# Fitting a helical minibinder to a Pseudomonas DUF2845 protein

A surface built from strands poses an awkward chemical problem for a helix. Greasy side chains, charged groups and backbone atoms lie side by side, and a binder has to cover the first while finding partners for the rest. The target here, a DUF2845 domain-containing protein from Pseudomonas, presents just such a mixture.

Target sequence: MKKVLAKTVLMLGLTATAVVAHAATDTLRCGSQLISVGDRMFEVQQKCGQPVSQDIVGYKETVNHFRQVDQVQVQEWIYGPNSGMYQYLRFEGGRLVRIDSKRGR

The starting minibinder, 86 residues long: QERRPRMPREALRLFQEAHEINREFYRQRERGLSRREQRQLIQQAQQVLQQLERLQRQQQSPQVRQMMQHIIQQLQRHLRQMERQQ

The two are predicted to dock like this:
Amino acid sequence: MKKVLAKTVLMLGLTATAVVAHAATDTLRCGSQLISVGDRMFEVQQKCGQPVSQDIVGYKETVNHFRQVDQVQVQEWIYGPNSGMYQYLRFEGGRLVRIDSKRGR
Amino acid sequence: QERRPRMPREALRLFQEAHEINREFYRQRERGLSRREQRQLIQQAQQVLQQLERLQRQQQSPQVRQMMQHIIQQLQRHLRQMERQQ
């Protein structure tokens, strides 16, 4: 019976989620300057310069402090290549929330 | 409760597809795109654009249509850029 497998997967899935919470430590060095998750778009542009791409990639529903559903714009900026590496910066509501580094190819 | 316009889930999926096409374009740009790679990206982008335009026409909310229009215009610019990179 497949019911035993479903129970096992559920228990393992819960423990894996604790590892994902580590993403709050993301930083990126741009020359002599450092940007961090939480930084505003203009601050990132001042420190890292003009990205090669600035795209609106979607909209995200959020609840503001007045308990209203709101829509915030999601952008991705692409920097690079630098030694074959690209940096993908995700902004939600004008704040940096994630930095992903990927090799081009 | 449902006074605010909501972006359809299918539109959000298409935004992500358009975004991945743009990411792929920049990842391959360092070495130059082959003709086959260029044709594939353009075809994928055209398919996404057609679907976004169809969904946009189905939306009654002017706010949702405007939000979709920004991404449609953005994708159109990327298509022109991909077509000129030969």

The binder meets the target with helix 1, helix 3 and its N-terminal loop. Each variant is made from the best design so far, called the template, and compared with it. All structures and binding changes here are computed predictions, with nothing measured in the lab.

## The hydrophobic stretch and the basic patch

Under the I71Y variant, interaction with the target is predicted to be strongly disfavoured. The binder's I71, on helix 3, rests against target I56. With tyrosine there, the binder cannot be placed reliably, so there are no new contacts to read. A large ring may simply not fit where a branched aliphatic side chain does. The template keeps I71.

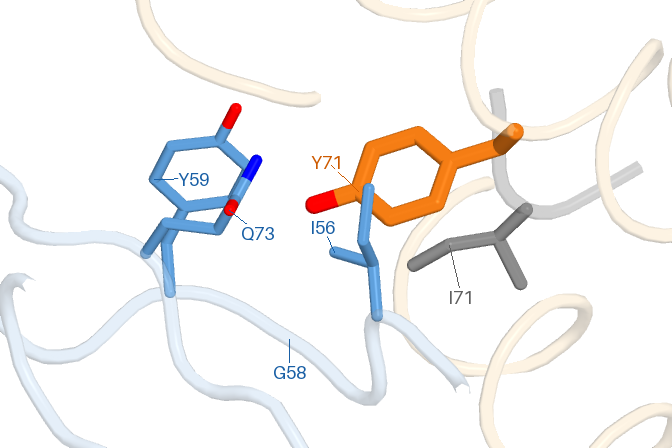
I71Y near target I56, G58, Y59 and Q73, with the old side chain in gray, the new one in orange and target residues in blue. Throughout, dashed lines are the polar contacts of just the one model drawn; the discussion ignores those that don't recur across predictions.

Here's the takeaway for R27E: predicted binding improves. On binder helix 1, R27 holds a positive charge close to another, target K102. Glutamate turns that encounter into a salt bridge, lies against target K102 and Y88, and hydrogen-bonds to the tyrosine. The gain could come from relieving repulsion, from the new contacts, or from both. R27E joins the template.

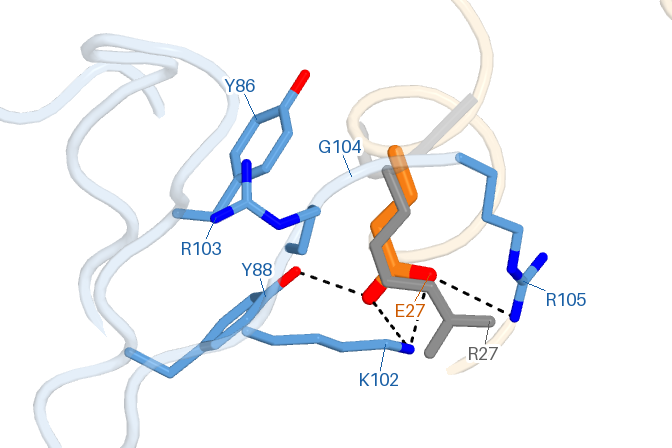
R27E among target Y86, Y88, K102 and R105.

Next comes F15H, and the predicted call is sharply reduced binding. The binder's F15, on helix 1, leans on target Y59, whereas the histidine variant yields no trustworthy arrangement of the complex. Histidine is smaller and more polar, so it plausibly makes a poor substitute in a hydrophobic contact between rings. F15 stays.

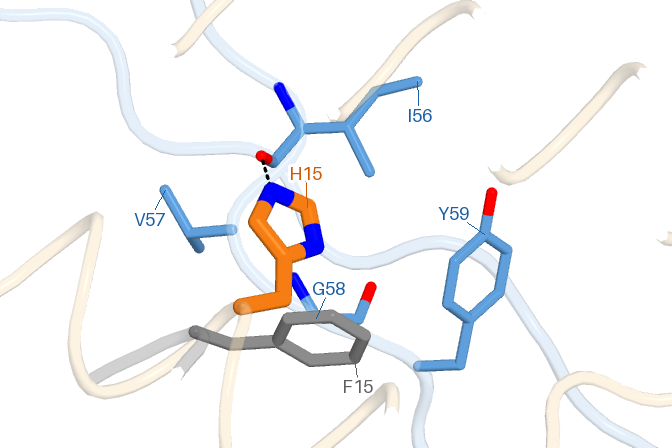
F15H beside target I56, V57, G58 and Y59.

With E27Q and E30T introduced, the binder's computed affinity holds about steady. On helix 1, Q27 gives up the salt bridge but still touches target K102, keeps the hydrogen bond to target Y88 and adds a backbone hydrogen bond with target R105. Binder position 30 trades contact with target P81 for contact with G104 and a hydrogen bond to Y86. This suggests that removing the arginine matters more than forming the salt bridge, although the new contacts could be compensating. Neither edit is kept.

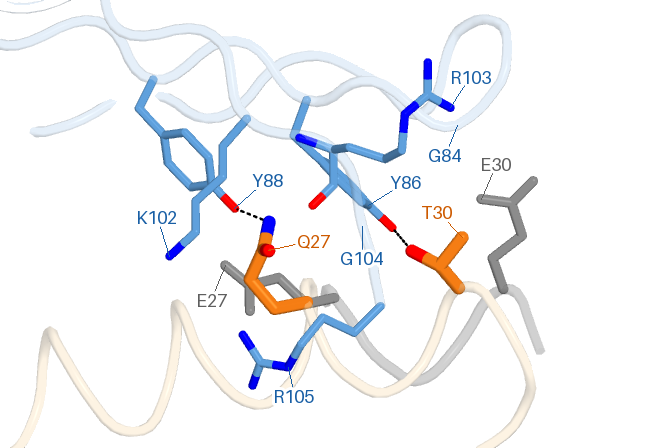
E27Q and E30T with target Y86, Y88, K102, G104 and R105.

## Along the target's strands

Applied to this binder, M67I and Q74K are predicted to be detrimental to binding. Both sit on helix 3. M67 lies against target Y59, while isoleucine only grazes that ring and target I56. Binder K74 gains a salt bridge with target D55 and hydrogen bonds to target S53 and the Q54 backbone, but loses glutamine's bond to the target I56 backbone. A new salt bridge is evidently no guarantee of progress, though either edit could be responsible. Both are dropped.

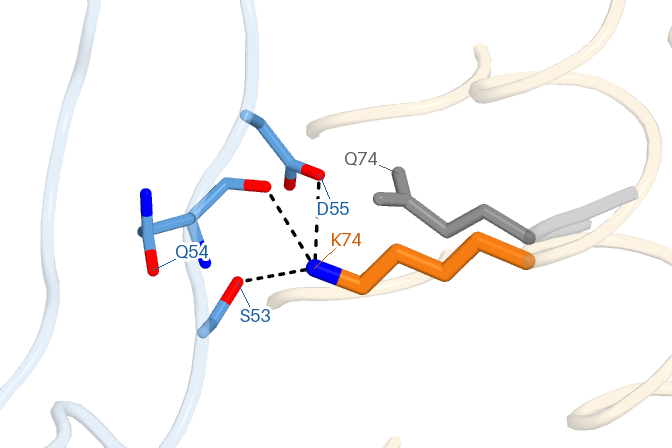
Q74K near target S53, Q54 and D55, with the old binder laid onto the new pose.

Under the N22W variant, interaction with the target is expected to be essentially unaffected. The binder's N22, on helix 1, hydrogen-bonds to target S53 and D55, and tryptophan keeps only the link to S53. Nearby, binder Y26 rearranges, leaving target S53 and settling against I78 and Y86, which may offset the loss. The template retains N22.

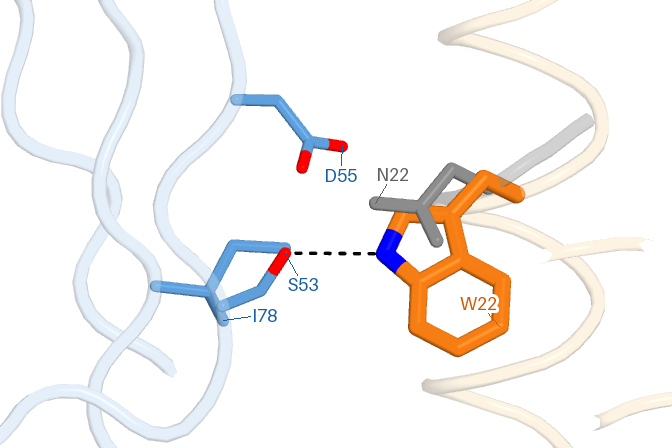
N22W alongside target S53, D55 and I78.

The takeaway for R4P with Y26V is that modelled binding improves. In the binder's loop, proline touches target V69 just as arginine does. On helix 1, Y26 contacts target V52 and S53 and makes hydrogen bonds involving backbone atoms with V52 and Y86; valine replaces these with a nonpolar contact to target I78. Proline may stiffen the loop, and valine may sit more easily against the strands, but their contributions cannot be separated. Both enter the template.

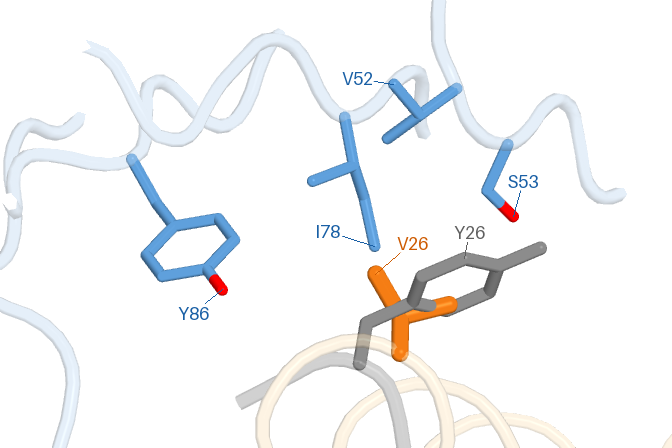
Y26V with target V52, S53, I78 and Y86.

Next come M67K and I71V, and the predicted call is enhanced binding. On binder helix 3, K67 preserves methionine's contact with target Y59 and adds a hydrogen bond to target Q71. Lysine suits such a double role, with a hydrocarbon stem and a polar tip. Binder V71 maintains the contact with target I56, while binder P4 gains contacts with target D70 and Q71, and binder L12 with target G58. The credit belongs to the pair, and both edits are carried forward.

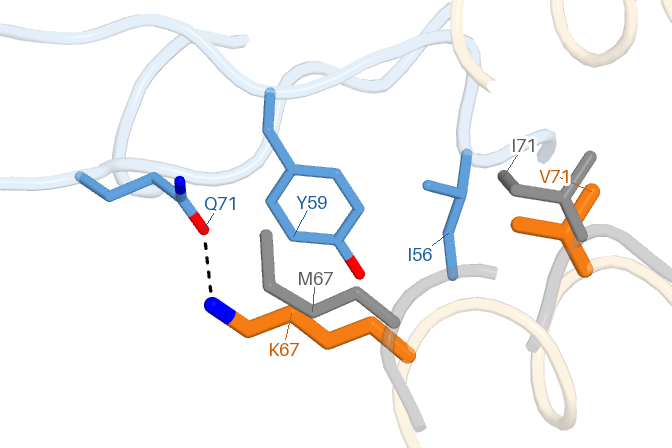
M67K and I71V facing target I56, Y59 and Q71.

With F15W and H19R introduced, predicted affinity falls steeply. On binder helix 1, W15 extends beyond target Y59 to cover I56, V57 and G58, and hydrogen-bonds to the I56 backbone. Binder H19 nestles among target D55, V57 and E76, hydrogen-bonding to the acids; arginine keeps V57 and forms a salt bridge with E76, but lets go of D55. The binder's loop loses contacts too, so the bulkier side chains may disturb the overall fit. The template is unchanged.

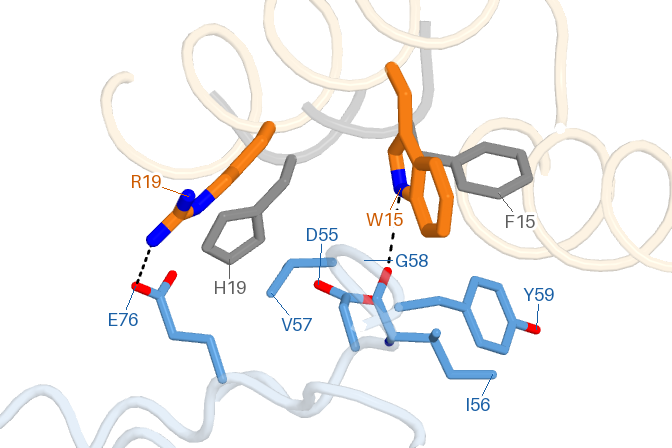
F15W and H19R against target D55, I56, V57, G58, Y59 and E76.

## The rim and the far end of helix 1

Applied to this binder, Q1N and Q60R are predicted to be neutral for binding. Both are loop positions. Residue 1 only brushes target Q68 before and after, and residue 60 has no consistent partner in either form. With little at the interface to change, the result is unsurprising, and neither edit is adopted.

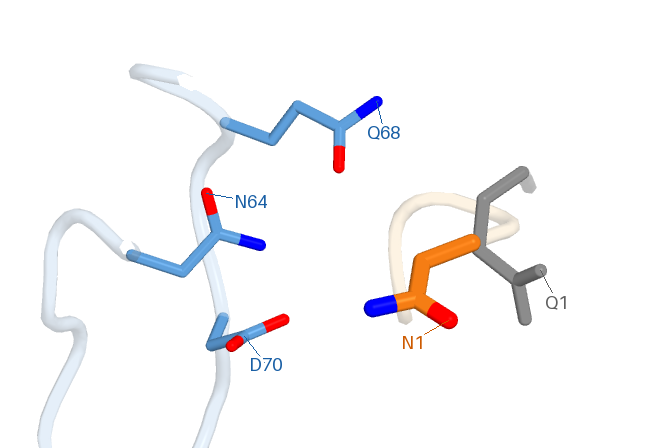
Q1N near target N64, Q68 and D70.

Under the R84Q variant, the modelled interaction is about the same. This position on binder helix 3 makes no lasting contact with the target as arginine or glutamine, so its charge appears to matter little. R84 remains.

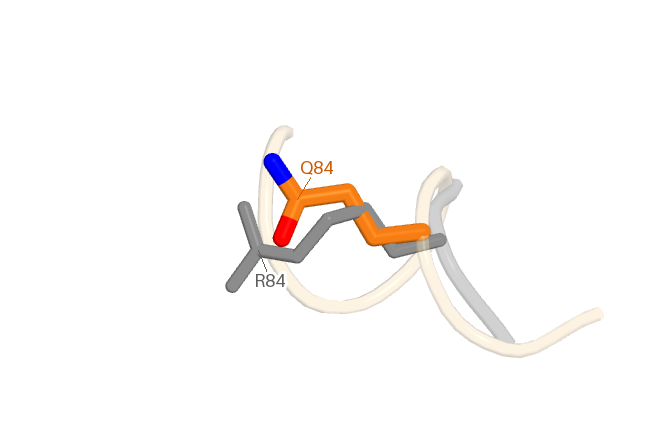
R84Q, with no target residue close enough to be drawn.

Here's the takeaway for R3S with E27W: predicted binding holds steady. In the binder's loop, serine keeps only a trace of arginine's contact with target V69. Binder W27 loses the salt bridge to target K102 and the hydrogen bond to Y88, and spreads over target Y86, G104 and R105. Broad surface contact may make up for the lost polar bonds, another hint that the salt bridge is replaceable. The template stays as it is.

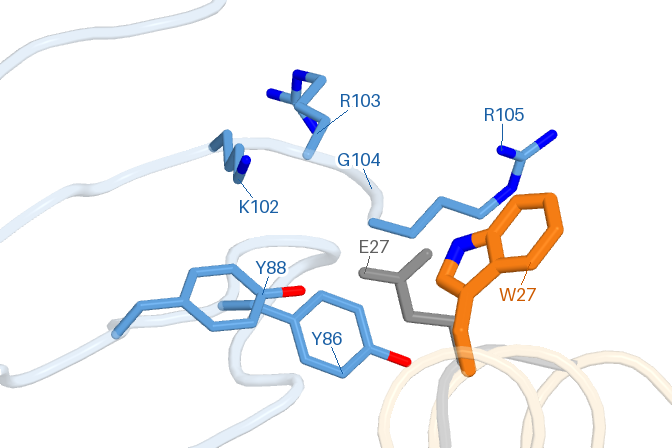
E27W among target Y86, Y88, K102, G104 and R105.

For E27F with K67Q, the predicted call is greatly reduced binding. Binder F27 touches target Y86 and G104 but has none of glutamate's polar links to Y88 and K102. Binder Q67 stays against target Y59 and loses the hydrogen bond to target Q71. Since variants with glutamine or tryptophan at position 27 hold up, suspicion leans toward K67Q or the combined losses, but neither edit is tested alone. Both are discarded.

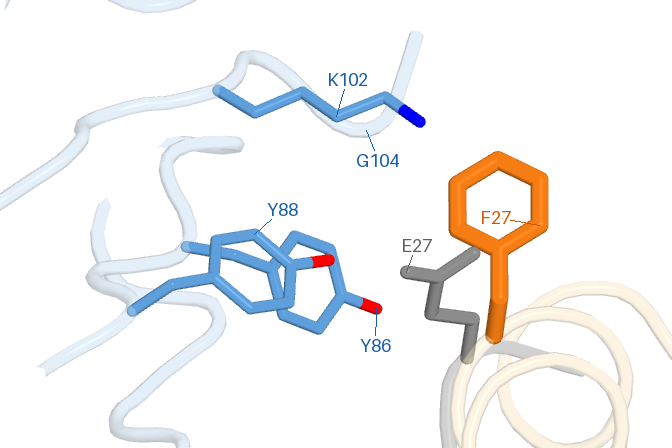
E27F beside target Y86, Y88, K102 and G104.

With E30N and R31Q introduced, expected affinity stays level. On binder helix 1, N30 keeps the contact with target P81, and Q31 rests against target R105, where arginine had placed a like charge. Removing that apparent repulsion brings no clear gain, perhaps because R105, at the end of the target chain, can move away. Neither edit is retained.

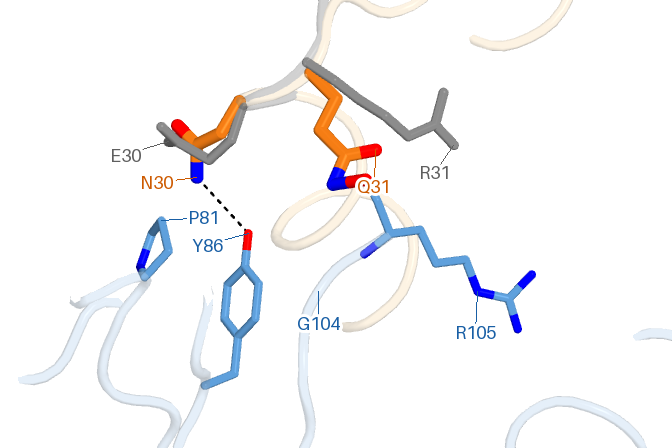
E30N and R31Q near target P81, Y86, G104 and R105, with the old binder laid onto the new pose.

Applied to this binder, Q28L is predicted to be neutral. Q28, on helix 1, has no regular target partner, and leucine just skims target R105. It probably buries too little surface to matter, and the template keeps glutamine.

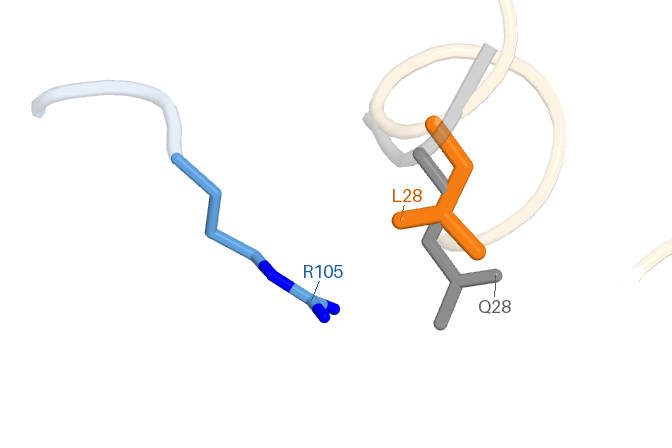
Q28L near target R105.

## Helix 1 and its charged neighbours

Under the variant combining H19W and N22Y, interaction with the target is predicted to be heavily disfavoured. Binder W19 still lies against target D55 and V57, but histidine's hydrogen bonds to D55 and E76 are gone. Binder Y22 loses asparagine's bonds to target S53 and D55 and finds no stable replacement. The binder shifts, and its loop contacts reshuffle. Dismantling this polar network is a likely cause, though the blame cannot be divided. Neither edit survives.

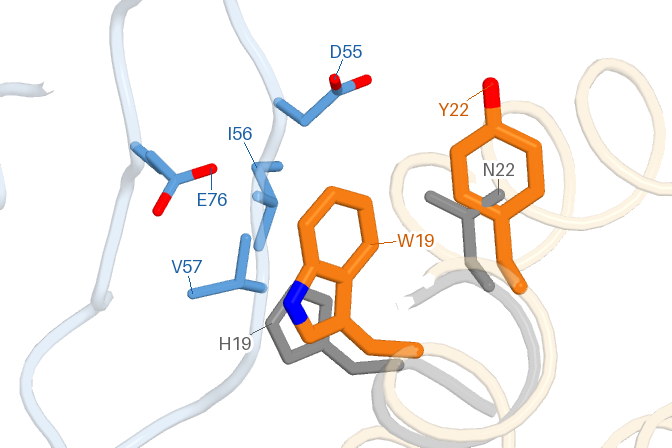
H19W and N22Y with target D55, I56, V57 and E76, with the old binder laid onto the new pose.

The takeaway for R29M with R31G is that computed binding hardly moves. On binder helix 1, R29 has only a glancing contact with target V52, and R31 sits near the positive target R105. Neither replacement engages the target consistently. Once again, losing the charge at position 31 brings no evident benefit, and the template stands.

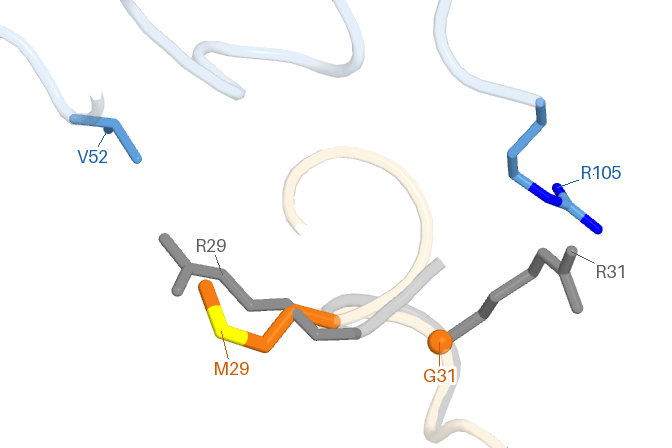
R29M and R31G near target V52 and R105.

Next come H19D and K67Q, and the predicted call is much weaker binding. Aspartate puts a negative charge where binder H19 hydrogen-bonds to the acidic target D55 and E76. The binder adopts a different pose, with D19 forming a salt bridge to target R90, plausibly because the acids repel it. Binder Q67 touches and hydrogen-bonds to target Y59 but loses target Q71, so it may share responsibility. Both edits are left behind.

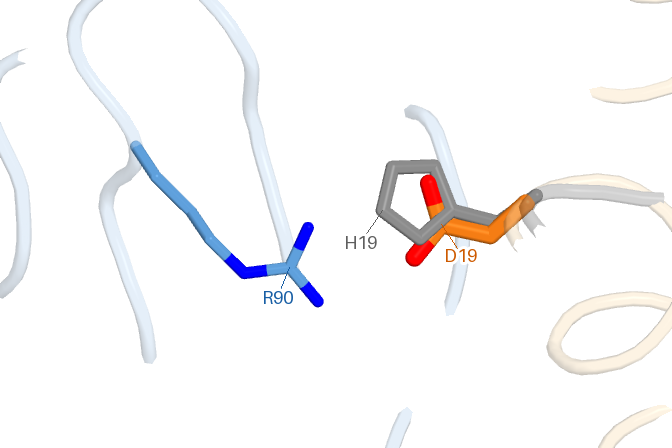
H19D and target R90, with the old binder laid onto the new pose.

## The interface as a whole

The best design is the template formed when M67K and I71V join R27E, R4P and Y26V. It is predicted to bind far better than the start, and its interface is modelled with confidence.

Final sequence: QERPPRMPREALRLFQEAHEINREFVEQRERGLSRREQRQLIQQAQQVLQQLERLQRQQQSPQVRQKMQHVIQQLQRHLRQMERQQ

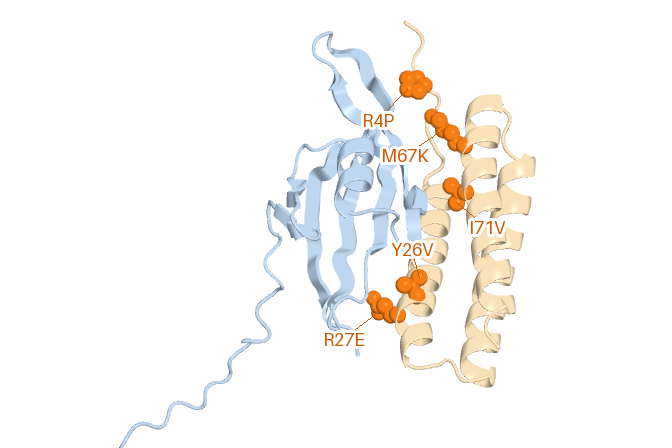
The final complex, with the target in pale blue, the binder in pale orange and side chains that differ from the start as orange spheres.

On binder helix 1, the predictions favour phenylalanine at 15 against target Y59, and histidine at 19 between target D55 and E76. Binder N22 and R23 extend that polar network, although position 22 also accepts tryptophan. Near target K102, the one improvement traced to a single edit is the replacement of binder R27 with glutamate. Glutamine and tryptophan are tolerated there in paired edits, so avoiding a positive charge may be the main requirement.

On helix 3, the favoured pairing is lysine at 67, reaching target Y59 and Q71, with a compact valine at 71 against target I56. Binder Q74 bonds to the backbone of that isoleucine, and binder H78 to target D55. Elsewhere in the binder, proline at 4 and valine at 26 are likewise favoured as a pair, while the edits tried at 1, 3, 28 to 31, 60 and 84 make little difference.

The predictions argue against histidine at binder position 15 and tyrosine at 71. They also urge caution about replacing binder H19 or K67, since every variant that does so fares far worse, though always with a second edit present. Overall, they favour modestly sized hydrophobic side chains against the strands, hydrogen-bonding partners for the target's acids, and no arginine facing its K102.